A protein surface that mixes hydrocarbon with charge poses an awkward chemical problem: a binder must displace water from the oily parts without stranding polar groups. The site here, on an SRPBCC family protein from Pseudomonadota, combined leucines, prolines and aromatic rings with several arginines. The starting binder was a helical miniprotein of 73 residues. All structures and outcomes below came from modelling, and remain plausible predictions untested by experiment.

Target sequence: MPQFQRPRWTQKTESARLCRMQIECHAEKIFRSDVETAFDLIVDSKRFPGTFVGYGLIPSIRAIVLETPLTVGAVRRIHNSDGSVLTEHVTVLDAPTRHAYVLSGFRAPFAWLVNKGEADWLVSAAESDCMVRWSYTFTLTSSLIYPLATLLLRVFMQRAMQRCLDNMANLLAGSAANPSASA

Starting binder: MRRRRLSRRERRRRARRLLREAREYADERAEALAAMGMDPEFVDRLFSMVSEDDFLTSEVTDEELDRFEEGLR

Each candidate carried substitutions in the binder and was compared with the current lead, initially the starting sequence.

## Candidate 1

E41A+G71S changed the binder's Glu41, which had no stable target contact, and Gly71 in helix 4, which grazed target Arg20, Tyr146 and Pro147. Predicted affinity rose, and this became the current lead. Ser71 packed against Tyr146 and Pro147, and binder Phe42 gained target Leu113. Serine may have filled a small gap, although alanine's preference for helices could also have helped.

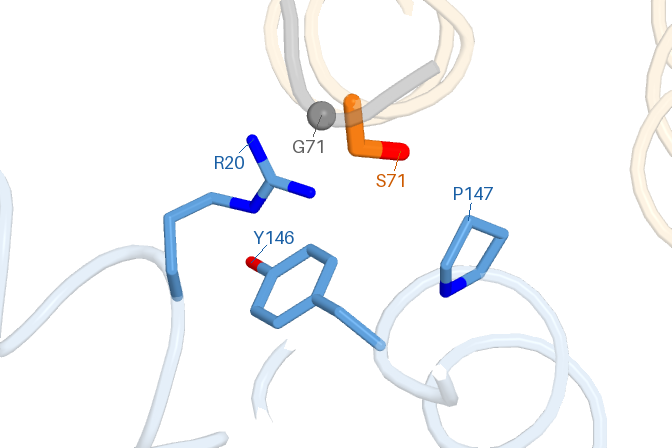
G71S beside target Arg20, Tyr146 and Pro147, with the old side chain gray, the new one orange and target residues blue. Only one of the repeated predictions is pictured each time, with dashes for its possible hydrogen bonds; some don't hold up in repeat predictions, and the text doesn't count them.

## Candidate 2

R29E+M49I replaced Arg29 in helix 1, resting on target Leu144, and Met49 in helix 2, against target Gly56, Leu57 and Phe156. The candidate ranked worse. Both replacements kept their partners, apart from Gly56, but the binder shifted and its Glu64 lost a salt bridge to target Arg154. That rearrangement may explain the loss.

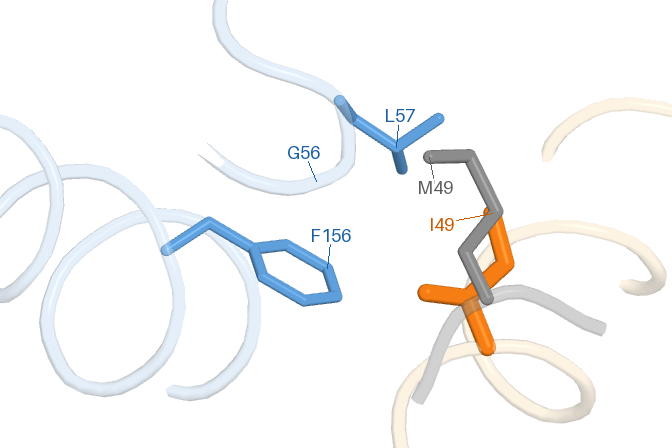
M49I with target Gly56, Leu57 and Phe156.

## Candidate 3

M49F+F68D revisited Met49 and changed Phe68 in helix 4, which covered target Pro147, Thr150 and Leu151. The result was a large predicted loss. Phe49 still touched Leu57 and Phe156. Asp68 kept Thr150 and paired with target Arg154, but left Pro147 and Leu151. A salt bridge was probably poor compensation for uncovering hydrocarbon.

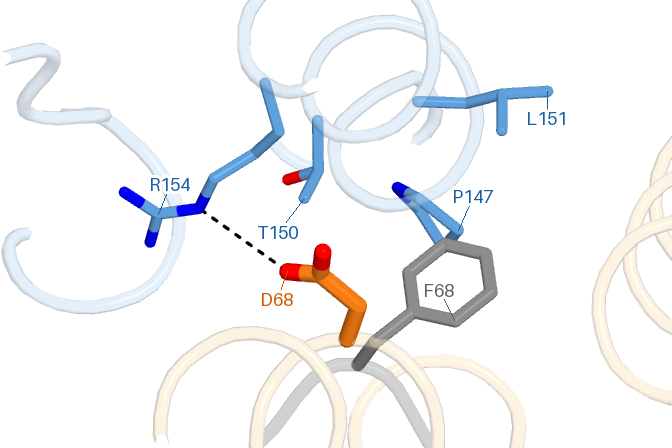
F68D with target Pro147, Thr150, Leu151 and Arg154.

## Candidate 4

V60R+S71M altered Val60, a loop residue with no lasting target contact, and Ser71, against target Tyr146 and Pro147. Predicted affinity was essentially unchanged, and the current lead stayed. Arg60 found no partner, while Met71 exchanged Pro147 for target Arg20. Position 71 apparently had room for a longer side chain.

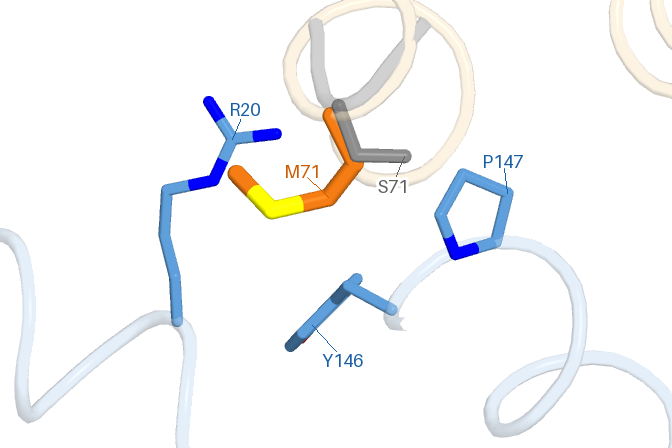
S71M near target Arg20, Tyr146 and Pro147.

## Candidate 5

In D39V+F68K, the residues replaced were Asp39, in a loop brushing target Trp112, and Phe68, over target Pro147, Thr150 and Leu151. This ranked far worse. The model could not place the binder reliably, leaving no contacts to interpret. Lysine would plausibly suit neither that nonpolar patch nor the target's nearby Arg154.

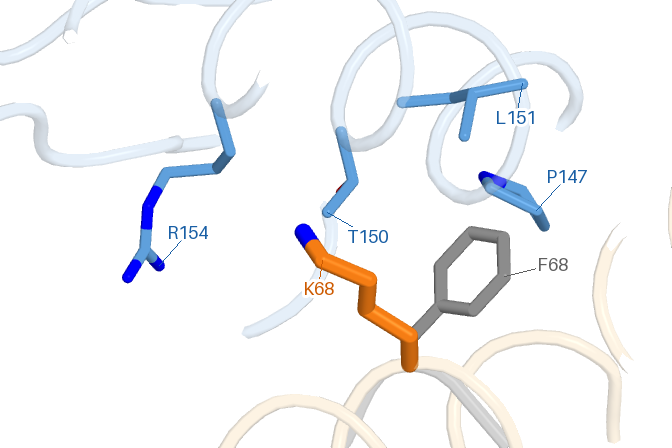
F68K with target Pro147, Thr150, Leu151 and Arg154.

## Candidate 6

L33N+L72D exchanged Leu33 in helix 1, packed against target Leu144 and Leu148, and Leu72 in helix 4, against target Pro147. Predicted affinity fell sharply. Asn33 only skimmed target Ile145 and Leu148, Asp72 left Pro147, and binder Phe68 lost target Leu151. Both replacements resemble leucine in shape, so their polarity was the likely problem.

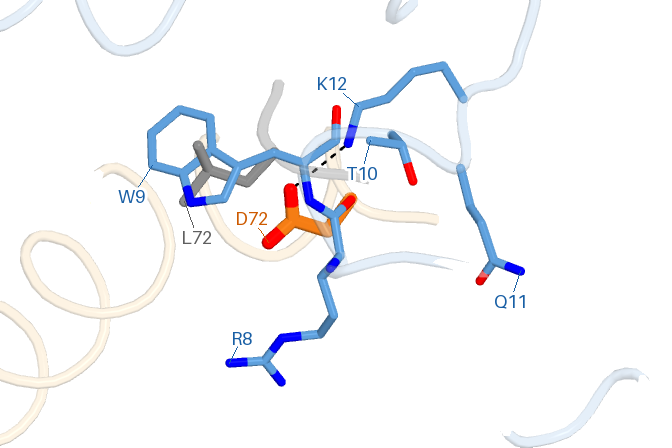
L72D near target Trp9, Gln11 and Lys12, with the old binder superimposed on the new pose.

## Candidate 7

L46Y+F68H changed Phe68 again, along with Leu46 in helix 2, nestled among target Leu57, Leu148, Leu151 and Leu152. The pair was expected to reduce affinity greatly. Tyr46 hydrogen-bonded to the backbone of Leu148 and Leu152 but stopped packing against the latter, while His68 lost target Pro147. These more polar rings probably fitted the oily surface poorly.

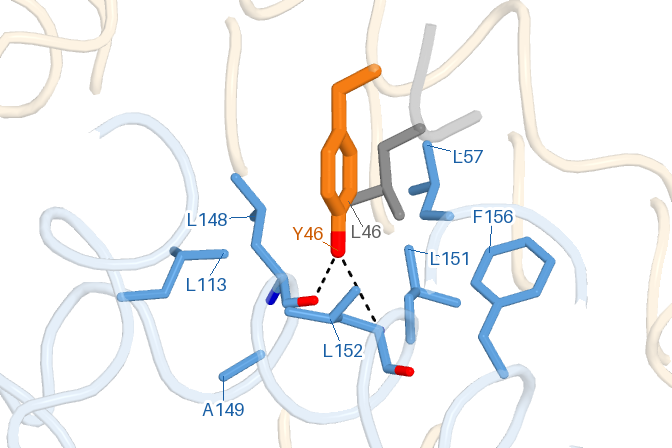
L46Y among target Leu57, Leu148, Leu151 and Leu152.

## Candidate 8

L19R+L33E+V43A+E59W replaced Leu19, on target Leu151; Leu33, on target Leu144 and Leu148; Val43, grazing Leu148; and Glu59, salt-bridged to target Arg159. A large predicted loss followed. No dependable binding arrangement emerged. Placing charges against the target's leucines was a plausible cause, though the substitutions could not be separated.

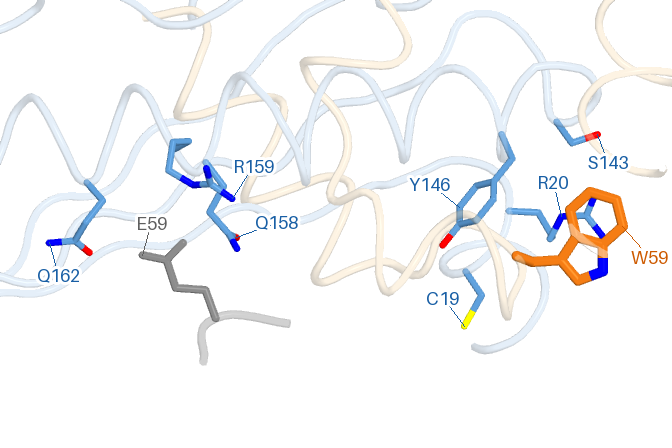
E59W near target Gln158, Arg159 and Gln162, with the variant superimposed on the earlier design's pose.

## Candidate 9

M36V+G37Y+E64T+S71L changed Met36, on target Ile145; Gly37, just reaching target Trp112; Glu64, paired with target Arg154; and Ser71, against target Tyr146 and Pro147. The candidate ranked much worse. Tyr37 hydrogen-bonded to target Thr141 and the Trp112 backbone, and Leu71 added target Thr150. However, the binder moved, Val36 left Ile145, and Thr64 could form no salt bridge. The new contacts seemingly cost established ones.

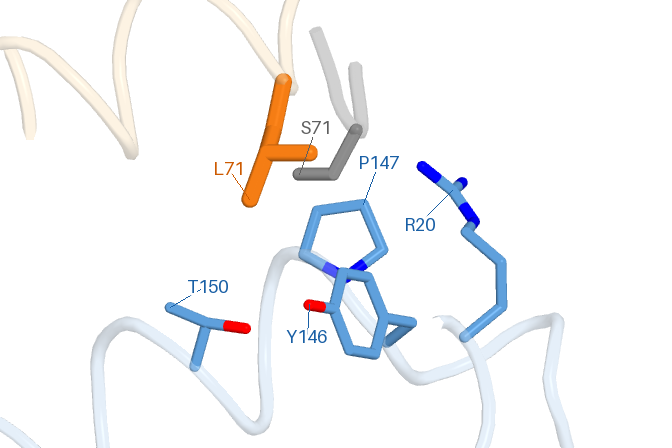
S71L with target Arg20, Tyr146, Pro147 and Thr150.

## Candidate 10

E59D+L72K shortened Glu59, the partner of target Arg159, and replaced Leu72, on target Pro147. Predicted affinity dropped steeply. Asp59 lost the salt bridge, Lys72 hardly met Pro147, and binder Phe68 lost target Leu151. Aspartate may have lacked the reach, while lysine probably loosened helix 4's nonpolar packing.

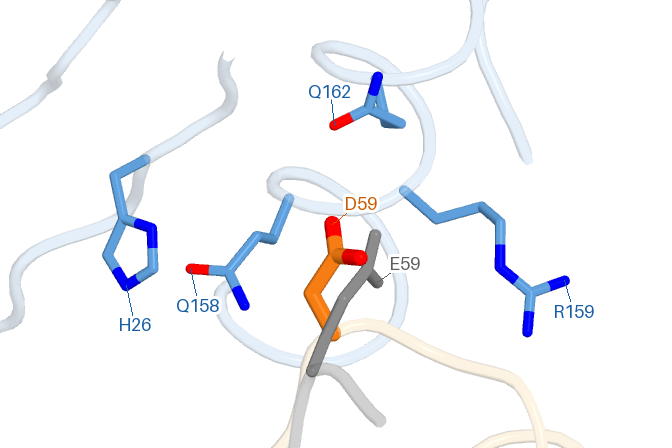
E59D near target Gln158, Arg159 and Gln162.

## Candidate 11

L19M+F42N involved Leu19, against target Leu151, and Phe42 in helix 2, spanning target Pro109, Trp112 and Leu113. It ranked far below the current lead. Met19 preserved its contact, whereas Asn42 kept only Trp112. This pointed toward position 42, where a small amide could not cover the same surface.

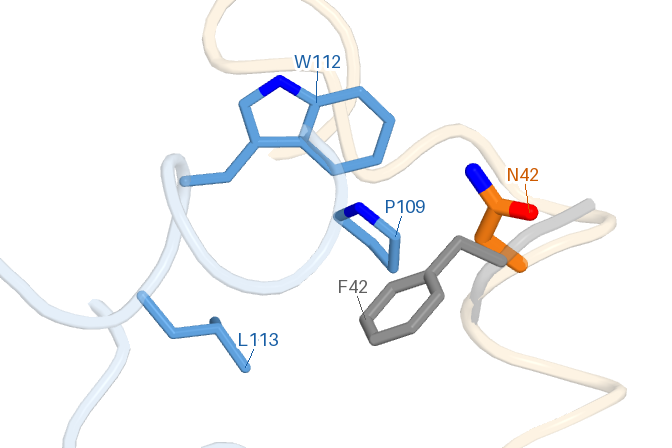
F42N with target Pro109, Trp112 and Leu113.

## Candidate 12

D39Y+F42V+L46M+L72Y changed Asp39 and Phe42 near target Trp112, Leu46 in the target's leucine cluster, and Leu72 on target Pro147. The predicted loss was large. Tyr39 found no stable partner and Tyr72 kept Pro147. Val42 held only Trp112, while Met46 turned toward target Pro109 and Leu113, leaving Leu148, Leu151 and Leu152. Hydrophobicity without the matching shape appeared insufficient.

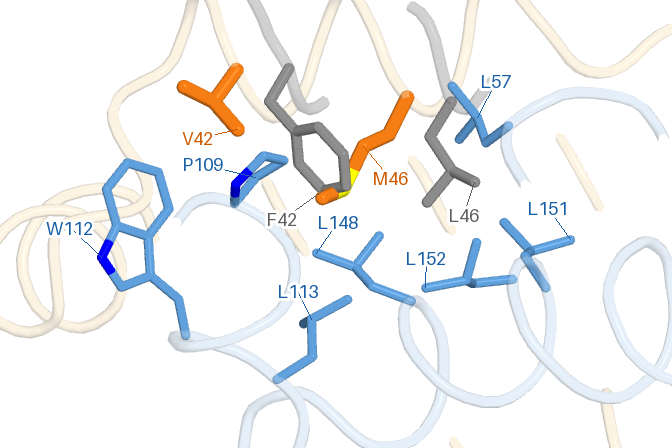
L46M and F42V with target Pro109, Trp112, Leu113, Leu148, Leu151 and Leu152.

## Candidate 13

M36D+E64R replaced Met36, on target Ile145, and Glu64, salt-bridged to target Arg154. These substitutions were expected to reduce affinity. Asp36 made no lasting contact, and Arg64 put positive charge beside Arg154. Lost packing and repulsion probably both contributed.

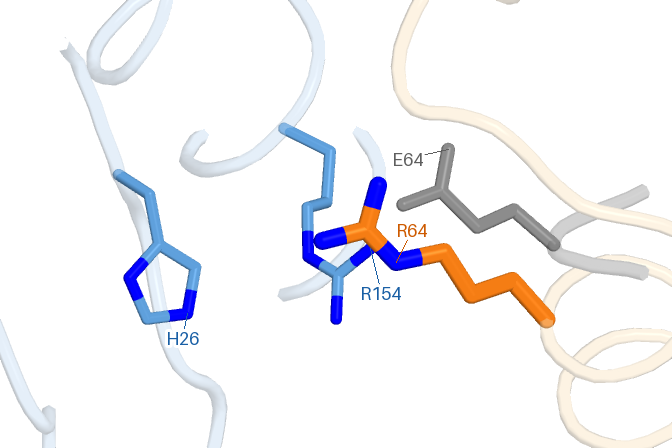
E64R with target His26 and Arg154.

## Candidate 14

R29H+M49Q returned to Arg29, on target Leu144, and Met49, against target Gly56, Leu57 and Phe156. This brought a predicted gain and became the current lead. His29 kept Leu144, Gln49 kept Leu57 and Phe156, and binder Asp54 hydrogen-bonded to target Tyr55. That bond had also appeared in poorer candidates, so the contacts did not readily explain the gain.

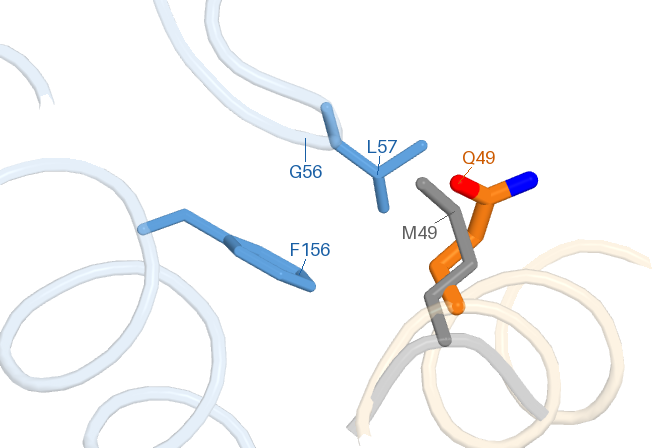
M49Q with target Gly56, Leu57 and Phe156.

## Candidate 15

Y25S+H29L altered Tyr25 in helix 1, which hydrogen-bonded to the backbone of target Leu144 and packed against Pro147, and His29, also on Leu144. Predicted affinity fell. Ser25 lost contact, Leu29 moved to target Pro147 and Leu148, and binder Leu33 left Leu144. Serine has a hydroxyl too, but was probably too short to deliver it.

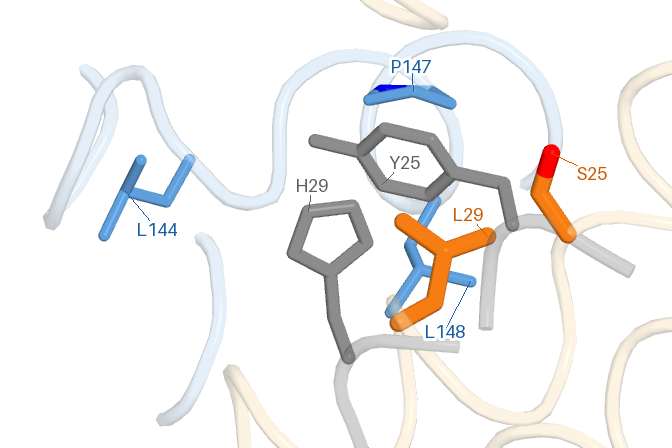
H29L and Y25S with target Leu144, Pro147 and Leu148.

## Candidate 16

D39Q+F42M+R45E+F47W changed Asp39, now packed against target Trp112; Phe42, on target Leu57, Pro109, Trp112 and Leu113; Arg45, on Leu57; and Phe47, on target Leu151. The combination ranked far worse. Gln39 disengaged, Met42 lost Leu57 and Leu113, and Glu45 only brushed Leu57, although Trp47 added target Leu148. Binder Gly37 and Met38 also released Trp112, suggesting that this edge of the interface had loosened.

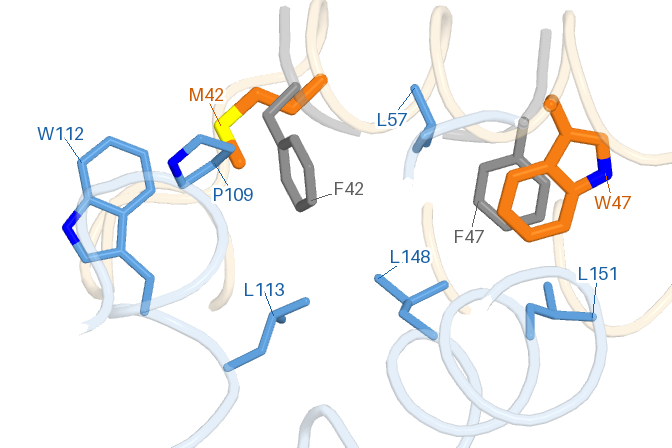
F42M and F47W with target Leu57, Pro109, Trp112, Leu113, Leu148 and Leu151.

## Candidate 17

G37D+F42Q+L46Y+F55A replaced Gly37, whose backbone hydrogen-bonded to target Trp112; Phe42, also on Trp112; Leu46, among the target's leucines; and Phe55 in helix 3, on target Leu151 and Val155. Predicted affinity fell a long way. The binder shifted and Asp37 lost the hydrogen bond. Gln42 retained only Trp112, Tyr46 only Leu148, and Ala55 touched target Tyr55 instead of its former partners. Too much nonpolar packing had probably gone.

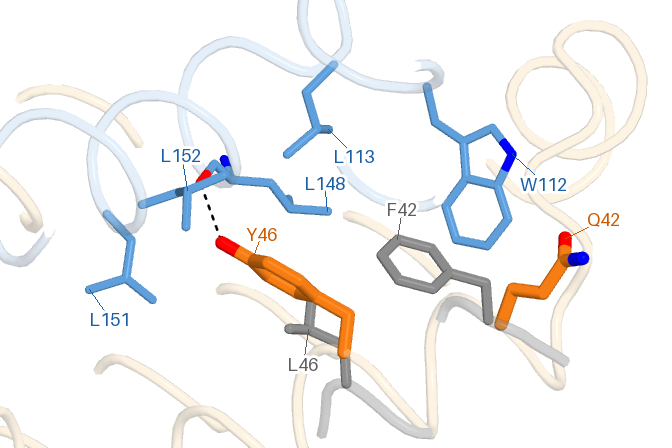
L46Y and F42Q near target Trp112, Leu113, Leu148, Leu151 and Leu152, with the old binder superimposed on the new pose.

## Candidate 18

R45E+L56I+V60L+R67E changed Arg45, on target Leu57; Leu56, without a regular partner; Val60, skimming target Arg154 and Gln158; and Arg67 in helix 4, close to the similarly charged Arg154. The candidate ranked better and became the current lead. Glu45 kept Leu57, Ile56 remained unengaged, and Leu60 packed against Arg154. Glu67 formed a salt bridge with target Arg20 and packed against Tyr146. Exchanging repulsion for attraction was a likely benefit, although R67E was never tested alone.

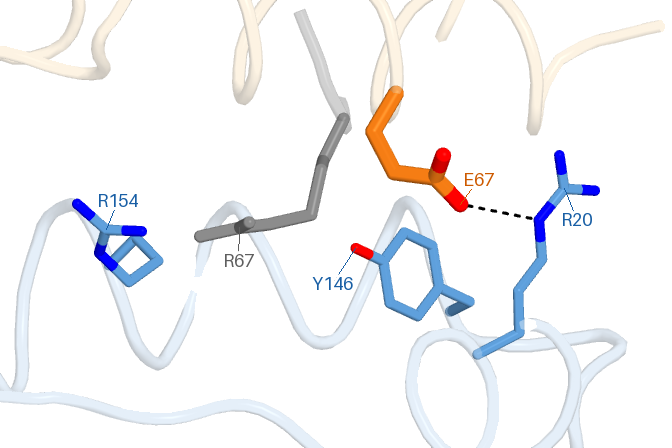
R67E with target Arg20, Tyr146 and Arg154.

## What the target wanted

The best design was candidate 18, carrying R29H+E41A+R45E+M49Q+L56I+V60L+R67E+G71S. It ranked far better than the start, and its interface was predicted with confidence.

Final binder: MRRRRLSRRERRRRARRLLREAREYADEHAEALAAMGMDPAFVDELFSQVSEDDFITSELTDEELDEFEESLR

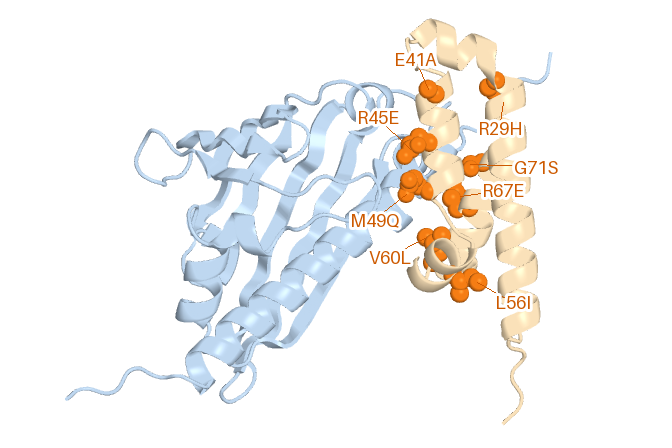
The final complex, with the target pale blue, the binder pale orange and side chains differing from the start as orange spheres.

Substitutions always came in groups, so individual roles remained inferences. The predictions favored a well-fitted nonpolar core: binder Phe42 across target Pro109, Trp112 and Leu113; Leu46 among target Leu57, Leu148 and Leu152; and Phe68 over target Pro147, Thr150 and Leu151. Every candidate altering any of these ranked far worse. Binder Leu19, Leu33, Met36, Phe47, Phe55 and Leu72 extended the hydrophobic cover, while Tyr25 and the Gly37 backbone supplied hydrogen bonds.

Around that core, the predictions favored glutamates at binder positions 64 and 67, facing target Arg154 and Arg20, and accommodated His29, Gln49 and Ser71. They disfavored smaller or more polar side chains in the core, charges against the target's leucines and prolines, positive charge beside its Arg154, and new polar contacts bought at the expense of nonpolar packing.